# Side-chain preferences at the interface between an antibody Fv and a HalOD1 protein

The target was a HalOD1 output domain-containing protein from Halorubellus: MFHYTDEEKGWTVDAVDEPSSLTVGTEWRKVPSMAVIETVAVATDRSQLELPPLQASIEVDALDDLLTGPSVSVIYVSFRYAGTTVTIGSDRSLVVDVQ

The starting binder was an antibody Fv of 220 residues: VH: EVQLQESGPSLVKPSQTLSLTCSVTGDSDTEHELSWIRKFPGNKLEYMGYIDRFGDINYHPSLKSRISITRDTSKNQYYLQLNSVTTEDTATYYCARNHGLYWGQGTSVTVSS VL: DIVLTQSPATLSVTPGDSVSLSCRASQSVYRVLHWYQQKSHESPRLLIKYARFLLSGIPSRFSGSGSGTDFTLSINSVETEDFGMYFCQQEWKSPETFGGGTKLEIK

This is the structural model for those sequences.
């Protein structure tokens, strides 16, 4: 069984993905990297001290500069951190999927 | 092109509720936050509060007891209510979108008996 | 609340002069500080976000610098369309606050 890709990505289909067990969405307002840590802590029910350092998963200063810097288009960055998938955009979106 | 337009009364009596509407065109109605800002006589700006793209709301602490920000996504409209107004609420009221990237023209509101 | 103090309150200049506008925060806002322009009878216009990043369409004669508590907006060779009010805004700590503004006026 095969699903057609959407217009922008060569995704696949249906294998219907298992539903995410938890998705947390918010707007980051201060600094992207800080918001990632705060939101992942909430999503995983852990204190920030219990999380691994974010710099082990991504270049923190580069993330912050990319998302706060000048851009004509919205930029999205997606990466794994602390057992979650983080997607964060220069439009201030931040989504954390636990799974 | 994203455009914002504030509308509502220009004159409100003390103790009444001020109700303003921000109408948004040229973009998706839920893709970005919407903020309310006011400018007092004397060029003093105050950030009143916002509703974010996920529907979460934040109010300035000094206004929290009497402010309400809501939206109607089917009309792409956002609403501000400010209860129990006084003459100190006389200001030009703006809506702004995408963290200050787009602003409405502003609407002048005088609170006077 | 974080207080932003802008100085000078008024700058009187001739077109072609270069100027610097100051914004000082009562506590560190790191680099989470933005600059707006508001001309007479117009709405505010975002010029610079995060202390130093110019928005698309803003002339390159505008620049921003600083971090922590001390921030500067610079205009190299002021043009006649630059006259008006300039505000800084911090977004580091709620409630978000604005400075009192600097009026840039023709001498």
């Amino acid at each position: 069984m095969f699903h057609y890709t959407d217009e922008e990505k060569g995704w696949t289909v249906d294998a219907v993905d298992e539903p995410s067990s938890l998705t947390v969405g918010t707007e980051w307002r201060k600094v992207p990297s800080m918001a990632v840590i705060e939101t992942v802590a909430v999503a995983t029910d852990r204190s920030q001290l219990e999380l691994p350092p974010l710099q082990a998963s991504i270049e923190v200063d580069a993330l912050d500069d990319l998302l706060t810097g000048p851009s004509v288009s919205v930029i999205y960055v997606s990466f794994r951190y602390a057992g979650t998938t983080v997607t964060i955009g220069s439009d201030r979106s931040l989504v954390v999927d636990v799974q | 092109e994203v455009q914002l337009q504030e509308s509502g009364p220009s004159l409100v009596k003390p103790s009444q509720t001020l109700s303003l509407t921000c109408s948004v065109t040229g973009d998706s109605d839920t893709e970005h936050e919407l903020s309310w800002i006011r400018k007092f006589p004397g060029n003093k700006l105050e950030y009143m509060g916002y509703i974010d793209r996920f529907g979460d709301i934040n109010y300035h602490p000094s206004l929290k007891s009497r402010i309400s920000i809501t939206r109607d996504t089917s009309k792409n409209q956002y609403y501000l209510q400010l209860n129990s107004v006084t003459t100190e609420d006389t200001a030009t009221y703006y809506c702004a979108r995408n963290h200050g990237l787009y602003w409405g023209q502003g609407t002048s509101v005088t609170v006077s008996s | 609340d974080i207080v932003l103090t802008q100085s000078p309150a008024t700058l009187s200049v001739t077109p072609g002069d270069s100027v610097s506008l100051s914004c000082r925060a009562s506590q560190s806002v790191y680099r989470v500080l933005h600059w707006y322009q508001q001309k007479s009878h117009e709405s505010p216009r975002l010029l610079i976000k995060y202390a130093r990043f110019l928005l698309s369409g803003i002339p390159s004669r505008f620049s921003g610098s600083g971090s922590g508590t001390d921030f500067t907006l610079s205009i190299n060779s002021v043009e006649t369309e630059d006259f008006g009010m300039y505000f800084c805004q911090q977004e580091w700590k709620s409630p978000e606050t604005f400075g009192g503004g600097t009026k840039l006026e023709i001498k």

Heavy- and light-chain residues carry the prefixes H: and L:, target residues carry none, and numbering is sequential along each chain. Every effect on binding reported here was judged from a computed structure of the complex, and neither structures nor effects were measured.

The site was rich in charged residues. In the starting model, the heavy chain covered the Gly25–Glu27 strand and reached Asp91, Arg92 and Ser93. The light chain met Lys30, the helical residues Met34, Asp65 and Thr68, and the Gly69–Pro70 loop. Both chains engaged Arg29. Each mutant was built on and compared with the best design so far, called the reference.

## The CDR-H2 and CDR-L2 flanks

The pairing of H:Phe54→Tyr in CDR-H2 with L:Tyr50→Phe in CDR-L2 was predicted to be harmless, but offered no clear gain, so the starting design remained the reference. H:Tyr54 lay against Gly25 and Thr26 as phenylalanine had. L:Phe50 lost the hydrogen bond to the Lys30 backbone, but still touched Trp28 and Thr68 and added Arg92. Keeping both rings may have mattered more than either hydroxyl.

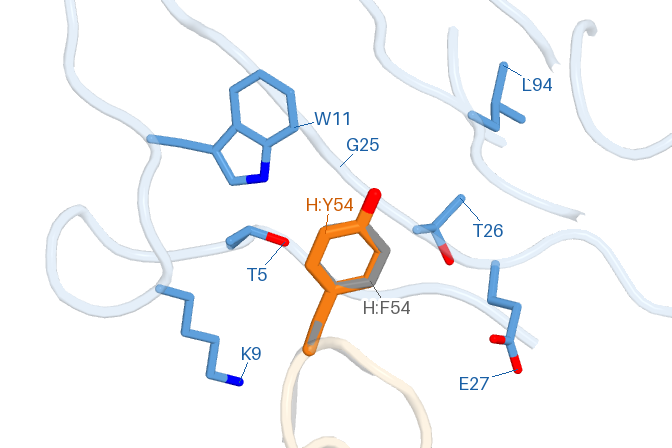
H:Phe54→Tyr near Gly25, Thr26 and Glu27, with the old binder laid onto the new pose, the old side chain gray, the new one orange and target residues blue. These views use one predicted model apiece and draw its polar contacts as dashes; some don't hold up in repeat predictions, and the text doesn't count them.

Combining H:Glu33→Ser in CDR-H1 with H:Arg53→Lys in CDR-H2 was predicted to diminish binding. Both original residues had rested against Glu27, and the arginine had also touched Ser93 and formed a salt bridge with Asp91. Lysine keeps the charge but lacks the broad guanidinium group. The mutant could not be placed reliably on the target, and neither mutation was kept.

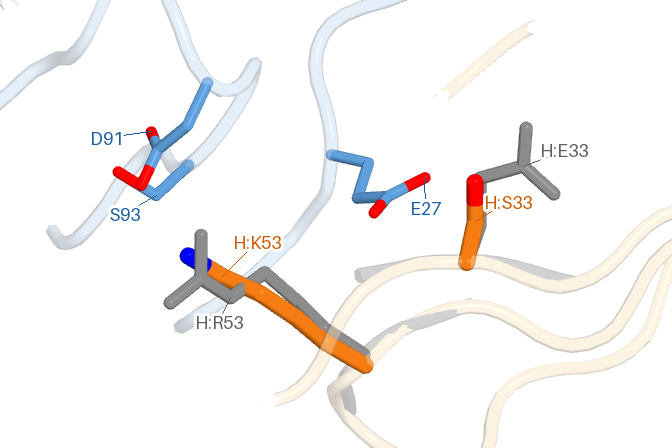
H:Glu33→Ser and H:Arg53→Lys, overlaid on the reference pose beside Glu27, Asp91 and Ser93.

L:Leu54→Phe, in CDR-L2, was predicted to be harmful and was dropped. The leucine had only grazed Pro70, and the mutant's position was uncertain, so the contacts did not explain the loss.

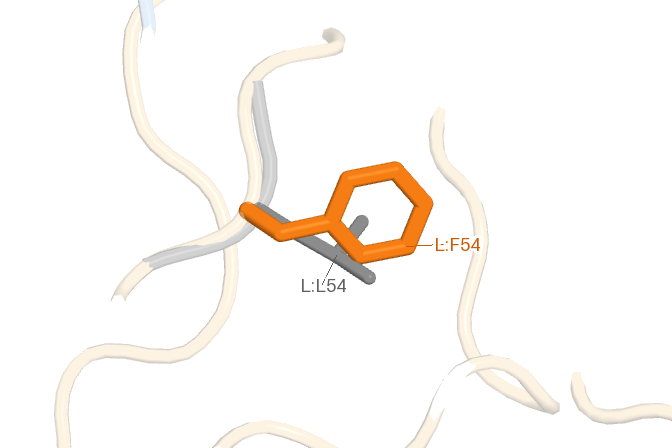
L:Leu54→Phe on the reference pose, with no target residue near enough to be drawn.

## CDR-H3 and the surroundings of Glu27

H:His99→Phe, in CDR-H3, was predicted to boost binding greatly, and this mutant became the reference. Histidine had hydrogen-bonded to Glu27 and leaned on Arg92, whereas phenylalanine lay against Glu27, Arg29 and Arg92 together. An aromatic face can pair favorably with arginine and cover the aliphatic parts of charged side chains. Such packing apparently outweighed the loss of the hydrogen bond, of the H:Glu33 contact with Glu27, and of the H:Arg53 salt bridge to Asp91.

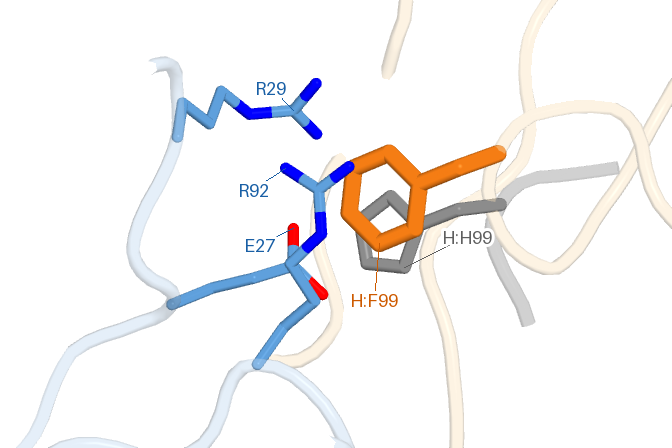
H:His99→Phe among Glu27, Arg29 and Arg92.

Together, H:Glu33→Gln and the CDR-H2 mutation H:Asp52→Ser were predicted to diminish binding sharply and were discarded. H:Glu33 had only brushed Glu27 and Arg29, while H:Asp52 had held a like charge near Glu27. Removing acids here might have been expected to ease repulsion, but no dependable complex emerged, and the cause remained unclear.

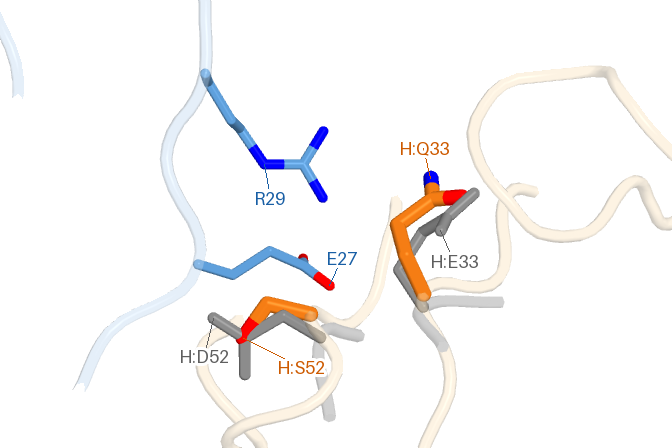
H:Glu33→Gln and H:Asp52→Ser, overlaid on the reference pose near Glu27 and Arg29.

## The Thr68–Pro70 patch and the charged residues

In CDR-L2, L:Phe53→Trp was predicted to be very harmful, leaving the reference unchanged. Phenylalanine had covered Thr68, Gly69 and Pro70, whose exposed backbone and proline ring could suit a flat side chain. The larger indole gave no trustworthy binding geometry in this background, for reasons the earlier contacts did not reveal.

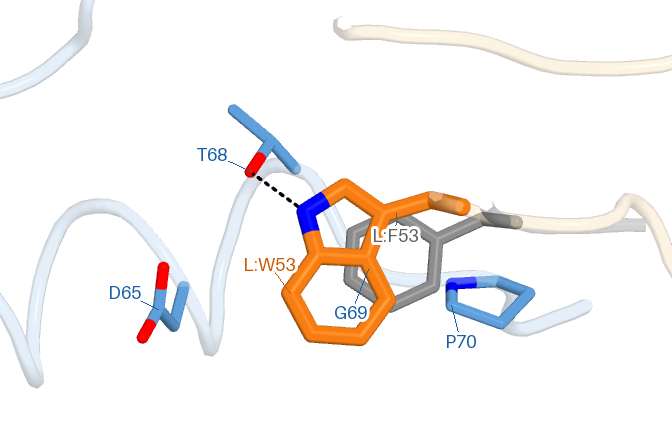
L:Phe53→Trp beside Asp65, Thr68, Gly69 and Pro70.

H:Phe99→Asp with L:Phe53→Leu was predicted to diminish binding severely. The pair removed one ring from Glu27, Arg29 and Arg92 and another from Thr68–Pro70. Aspartate might attract the arginines, but it is short and could repel Glu27. The mutant found no settled orientation and was set aside, with the two effects unseparated.

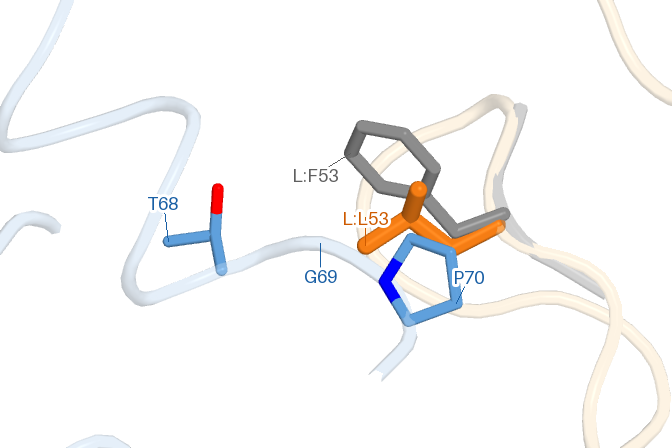
L:Phe53→Leu on the reference pose, with Thr68, Gly69 and Pro70.

For H:Arg53→Lys combined with L:Arg31→Tyr in CDR-L1, the prediction was greatly diminished binding. In the reference, H:Arg53 formed a salt bridge with Glu27 and a hydrogen bond to the Asp91 backbone, while L:Arg31 paired with Asp65. Lysine may have struggled to span two partners, and tyrosine cannot supply a positive charge. No reliable structure was available to test either idea, and the reference stood.

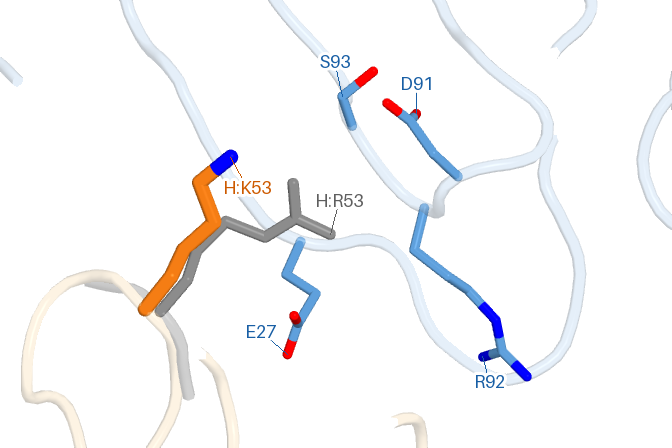
H:Arg53→Lys on the reference pose, with Glu27, Asp91, Arg92 and Ser93.

H:Phe99→Tyr was predicted to be strongly harmful and was not retained. It added only a hydroxyl to the ring lodged among Glu27, Arg29 and Arg92, yet the binder's placement became uncertain. The tip of the ring may have had too little room, or no suitably placed partner, for a polar group.

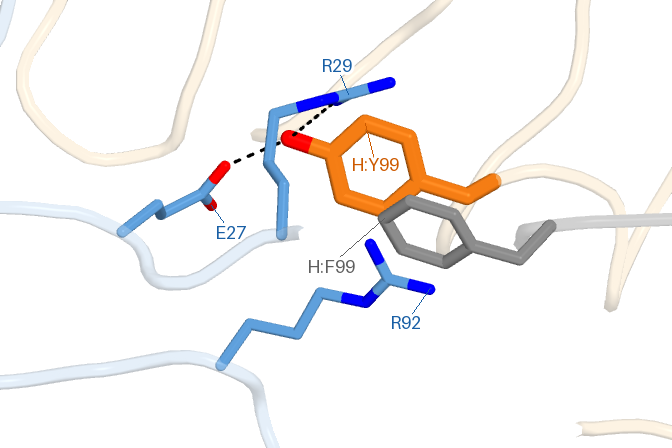
H:Phe99→Tyr among Glu27, Arg29 and Arg92.

## The periphery and the Arg29–Lys30 loop

H:Ile57→Thr in CDR-H2 and L:Lys93→Ser in CDR-L3 were jointly predicted to be helpful, and both entered the reference. Neither position touched the target consistently, before or after. Elsewhere, however, L:Tyr50 gained packing against Lys30, and L:Glu91 gained a hydrogen bond to its backbone. The benefit was therefore probably indirect, perhaps through loop adjustment or reduced positive charge near a basic surface, and could not be assigned to either mutation.

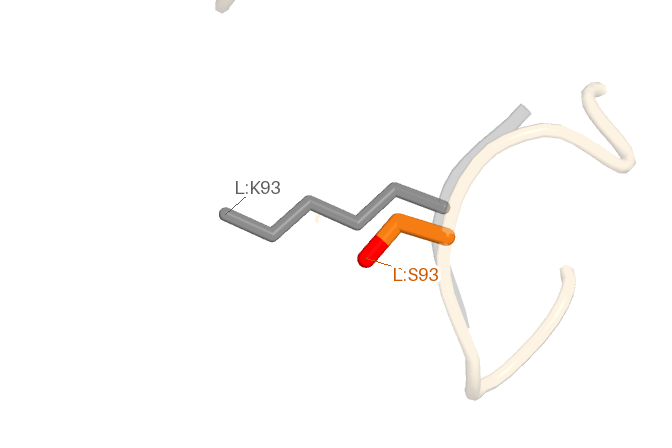
L:Lys93→Ser, with no target residue near enough to be drawn.

L:Tyr50→Leu was predicted to diminish binding markedly and was rejected. The tyrosine had rested on Lys30 and Thr68 while hydrogen-bonding to Arg92 and the Lys30 backbone. Leucine, which gave no well-defined complex, offers neither a hydroxyl nor a flat face. Since phenylalanine had been tolerated in an earlier double mutant, loss of the ring seemed the likelier cause.

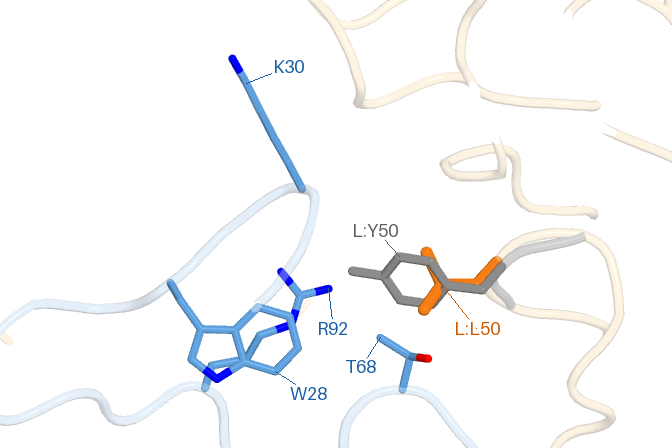
L:Tyr50→Leu on the reference pose, with Trp28, Lys30, Thr68 and Arg92.

In CDR-H2, H:Tyr50→Ile was predicted to be very harmful, so tyrosine stayed. Isoleucine preserved the contact with Arg29, and H:Asp52 came to touch Glu27. However, H:Phe99 lost Arg29, L:Tyr50 lost its packing against Lys30, and L:Glu91 lost its bond to the Lys30 backbone. This suggested that the heavy-chain tyrosine helped position the target loop for neighboring binder residues.

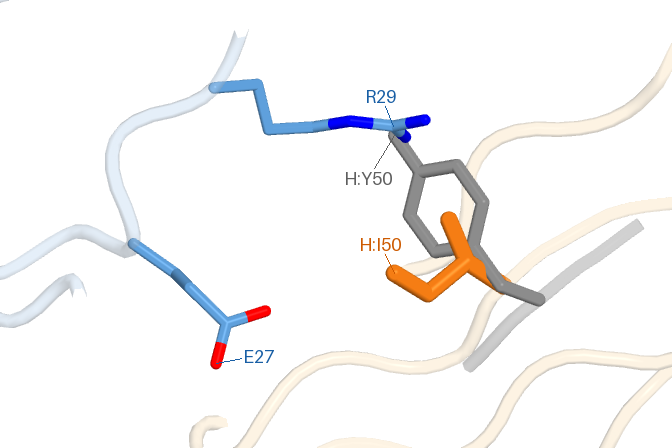
H:Tyr50→Ile beside Glu27 and Arg29.

## CDR-H3 together with CDR-L2

Introducing H:Phe99→Lys and L:Tyr50→Glu was predicted to diminish binding drastically. Charged, flexible chains replaced the rings that had met Glu27, Arg29 and Arg92 on one side and Lys30 and Thr68 on the other. Salt bridges were conceivable, but lysine would also have faced two arginines. The mutant lacked a credible binding mode and went no further.

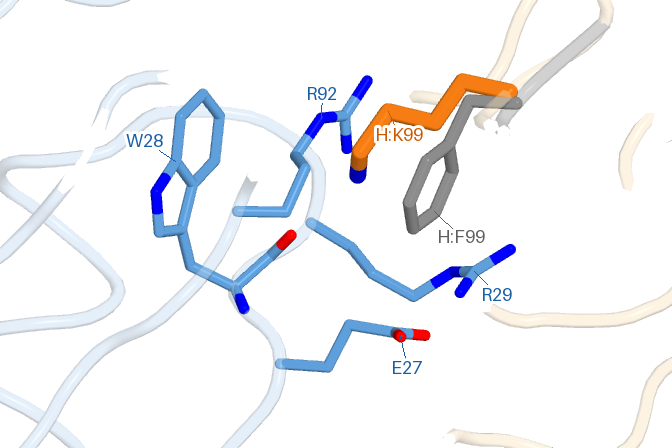
H:Phe99→Lys on the reference pose, with Glu27, Trp28, Arg29 and Arg92.

When H:Phe99→Lys was paired with L:Phe53→Pro, the combination was predicted to be highly harmful and was discarded. Besides the possible repulsion at H:99, proline removed the aromatic cover from Thr68–Pro70 and may have distorted CDR-L2. Both explanations remained tentative because the complex could not be modelled with confidence.

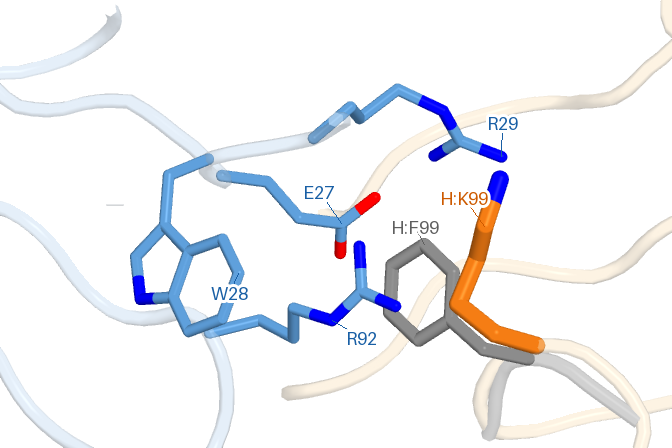
H:Phe99→Lys from the proline-containing mutant, overlaid on the reference pose near Glu27, Trp28, Arg29 and Arg92.

H:Phe99→His with L:Phe53→Trp was predicted to diminish binding greatly, and the reference was kept. Both positions remained aromatic, but the ring facing the arginines became smaller and more polar, while the one over Thr68–Pro70 grew. No convincing arrangement was obtained, and either change could have contributed.

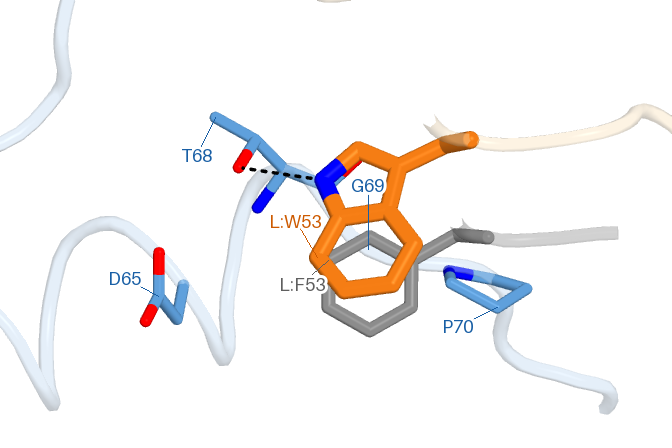
L:Phe53→Trp in the histidine-containing mutant, with Asp65, Thr68, Gly69 and Pro70.

Alone, the reversion H:Phe99→His was predicted to be harmful, and phenylalanine was retained. Histidine recovered its hydrogen bond to Glu27 and still touched Arg92, but no longer Arg29. H:Arg53 gained packing against Glu27, and L:Glu91 exchanged its bond to the Lys30 backbone for a salt bridge with Arg29. These gains apparently did not replace the broader packing of phenylalanine.

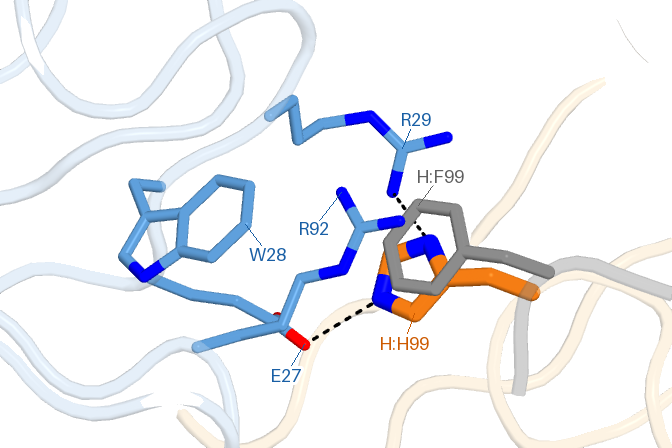
H:Phe99→His among Glu27, Trp28, Arg29 and Arg92.

## CDR-H2 and the Asp65–Pro70 surface

H:Asp52→Ser combined with L:Phe53→Trp was predicted to boost binding, and the mutant became the reference. Serine only skimmed Glu27, removing the like charge beside it. Tryptophan kept the contacts with Thr68, Gly69 and Pro70, extended to Asp65, and hydrogen-bonded to Thr68, as an indole NH can and a phenyl ring cannot. Both mutations had appeared in much poorer mutants, so the benefit seemed to depend on their pairing or on the surrounding sequence.

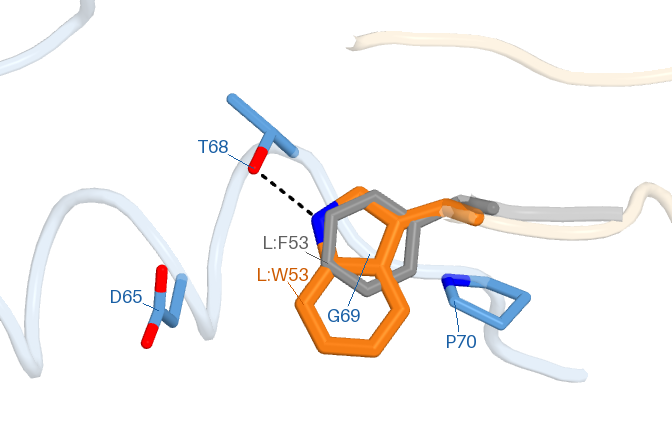
L:Phe53→Trp in the mutant carrying H:Asp52→Ser, with Asp65, Thr68, Gly69 and Pro70.

H:Tyr50→Asn was predicted to diminish binding and was not adopted. Tyrosine had both hydrogen-bonded to Arg29 and lain against it, whereas asparagine kept only the bond. The framework residue L:Lys49 also lost a hydrogen bond to the Thr68 backbone. Taken with the isoleucine mutant, this implied that Arg29 was best served by a ring offering packing and a polar group together.

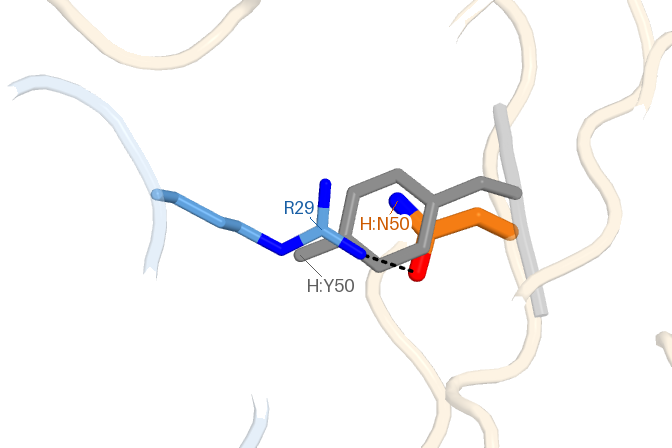
H:Tyr50→Asn beside Arg29.

## The interface as a whole

The best design carried H:Asp52→Ser, H:Ile57→Thr, H:His99→Phe, L:Phe53→Trp and L:Lys93→Ser. Together these were predicted to boost binding greatly over the start, and the interface was modelled with confidence.

Its sequence was: VH: EVQLQESGPSLVKPSQTLSLTCSVTGDSDTEHELSWIRKFPGNKLEYMGYISRFGDTNYHPSLKSRISITRDTSKNQYYLQLNSVTTEDTATYYCARNFGLYWGQGTSVTVSS VL: DIVLTQSPATLSVTPGDSVSLSCRASQSVYRVLHWYQQKSHESPRLLIKYARWLLSGIPSRFSGSGSGTDFTLSINSVETEDFGMYFCQQEWSSPETFGGGTKLEIK

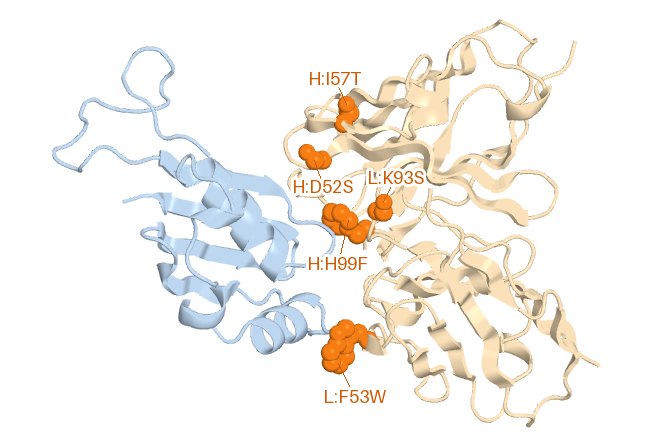
The whole final complex, with the target pale blue, the binder pale orange and side chains that differ from the start as orange spheres.

Although the site was highly charged, the predictions favored aromatic side chains at its central contacts. The clearest case was phenylalanine at H:99, set among Glu27, Arg29 and Arg92. Tyrosine was preferred at H:50 against Arg29, and an aromatic ring at L:50 against Lys30 and Thr68. L:53 was best left aromatic over Thr68–Pro70, with tryptophan favored only alongside H:Ser52, in a design that also carried the small polar residues H:Thr57 and L:Ser93.

Around these rings, the favored design matched charges: H:Arg53 with Glu27, L:Arg52 with Asp65, and L:Glu91 with Arg92. H:Phe54 covered the Gly25–Glu27 strand and L:Trp92 met Met34, although none of these surrounding positions was varied alone. The predictions argued against histidine or tyrosine at H:99, non-aromatic replacements at either position 50, and phenylalanine at L:54. On the weaker evidence of double mutants, they also disfavored a charge at H:99, loss of the aromatic ring at L:53, and replacement of H:Glu33, H:Arg53 or L:Arg31.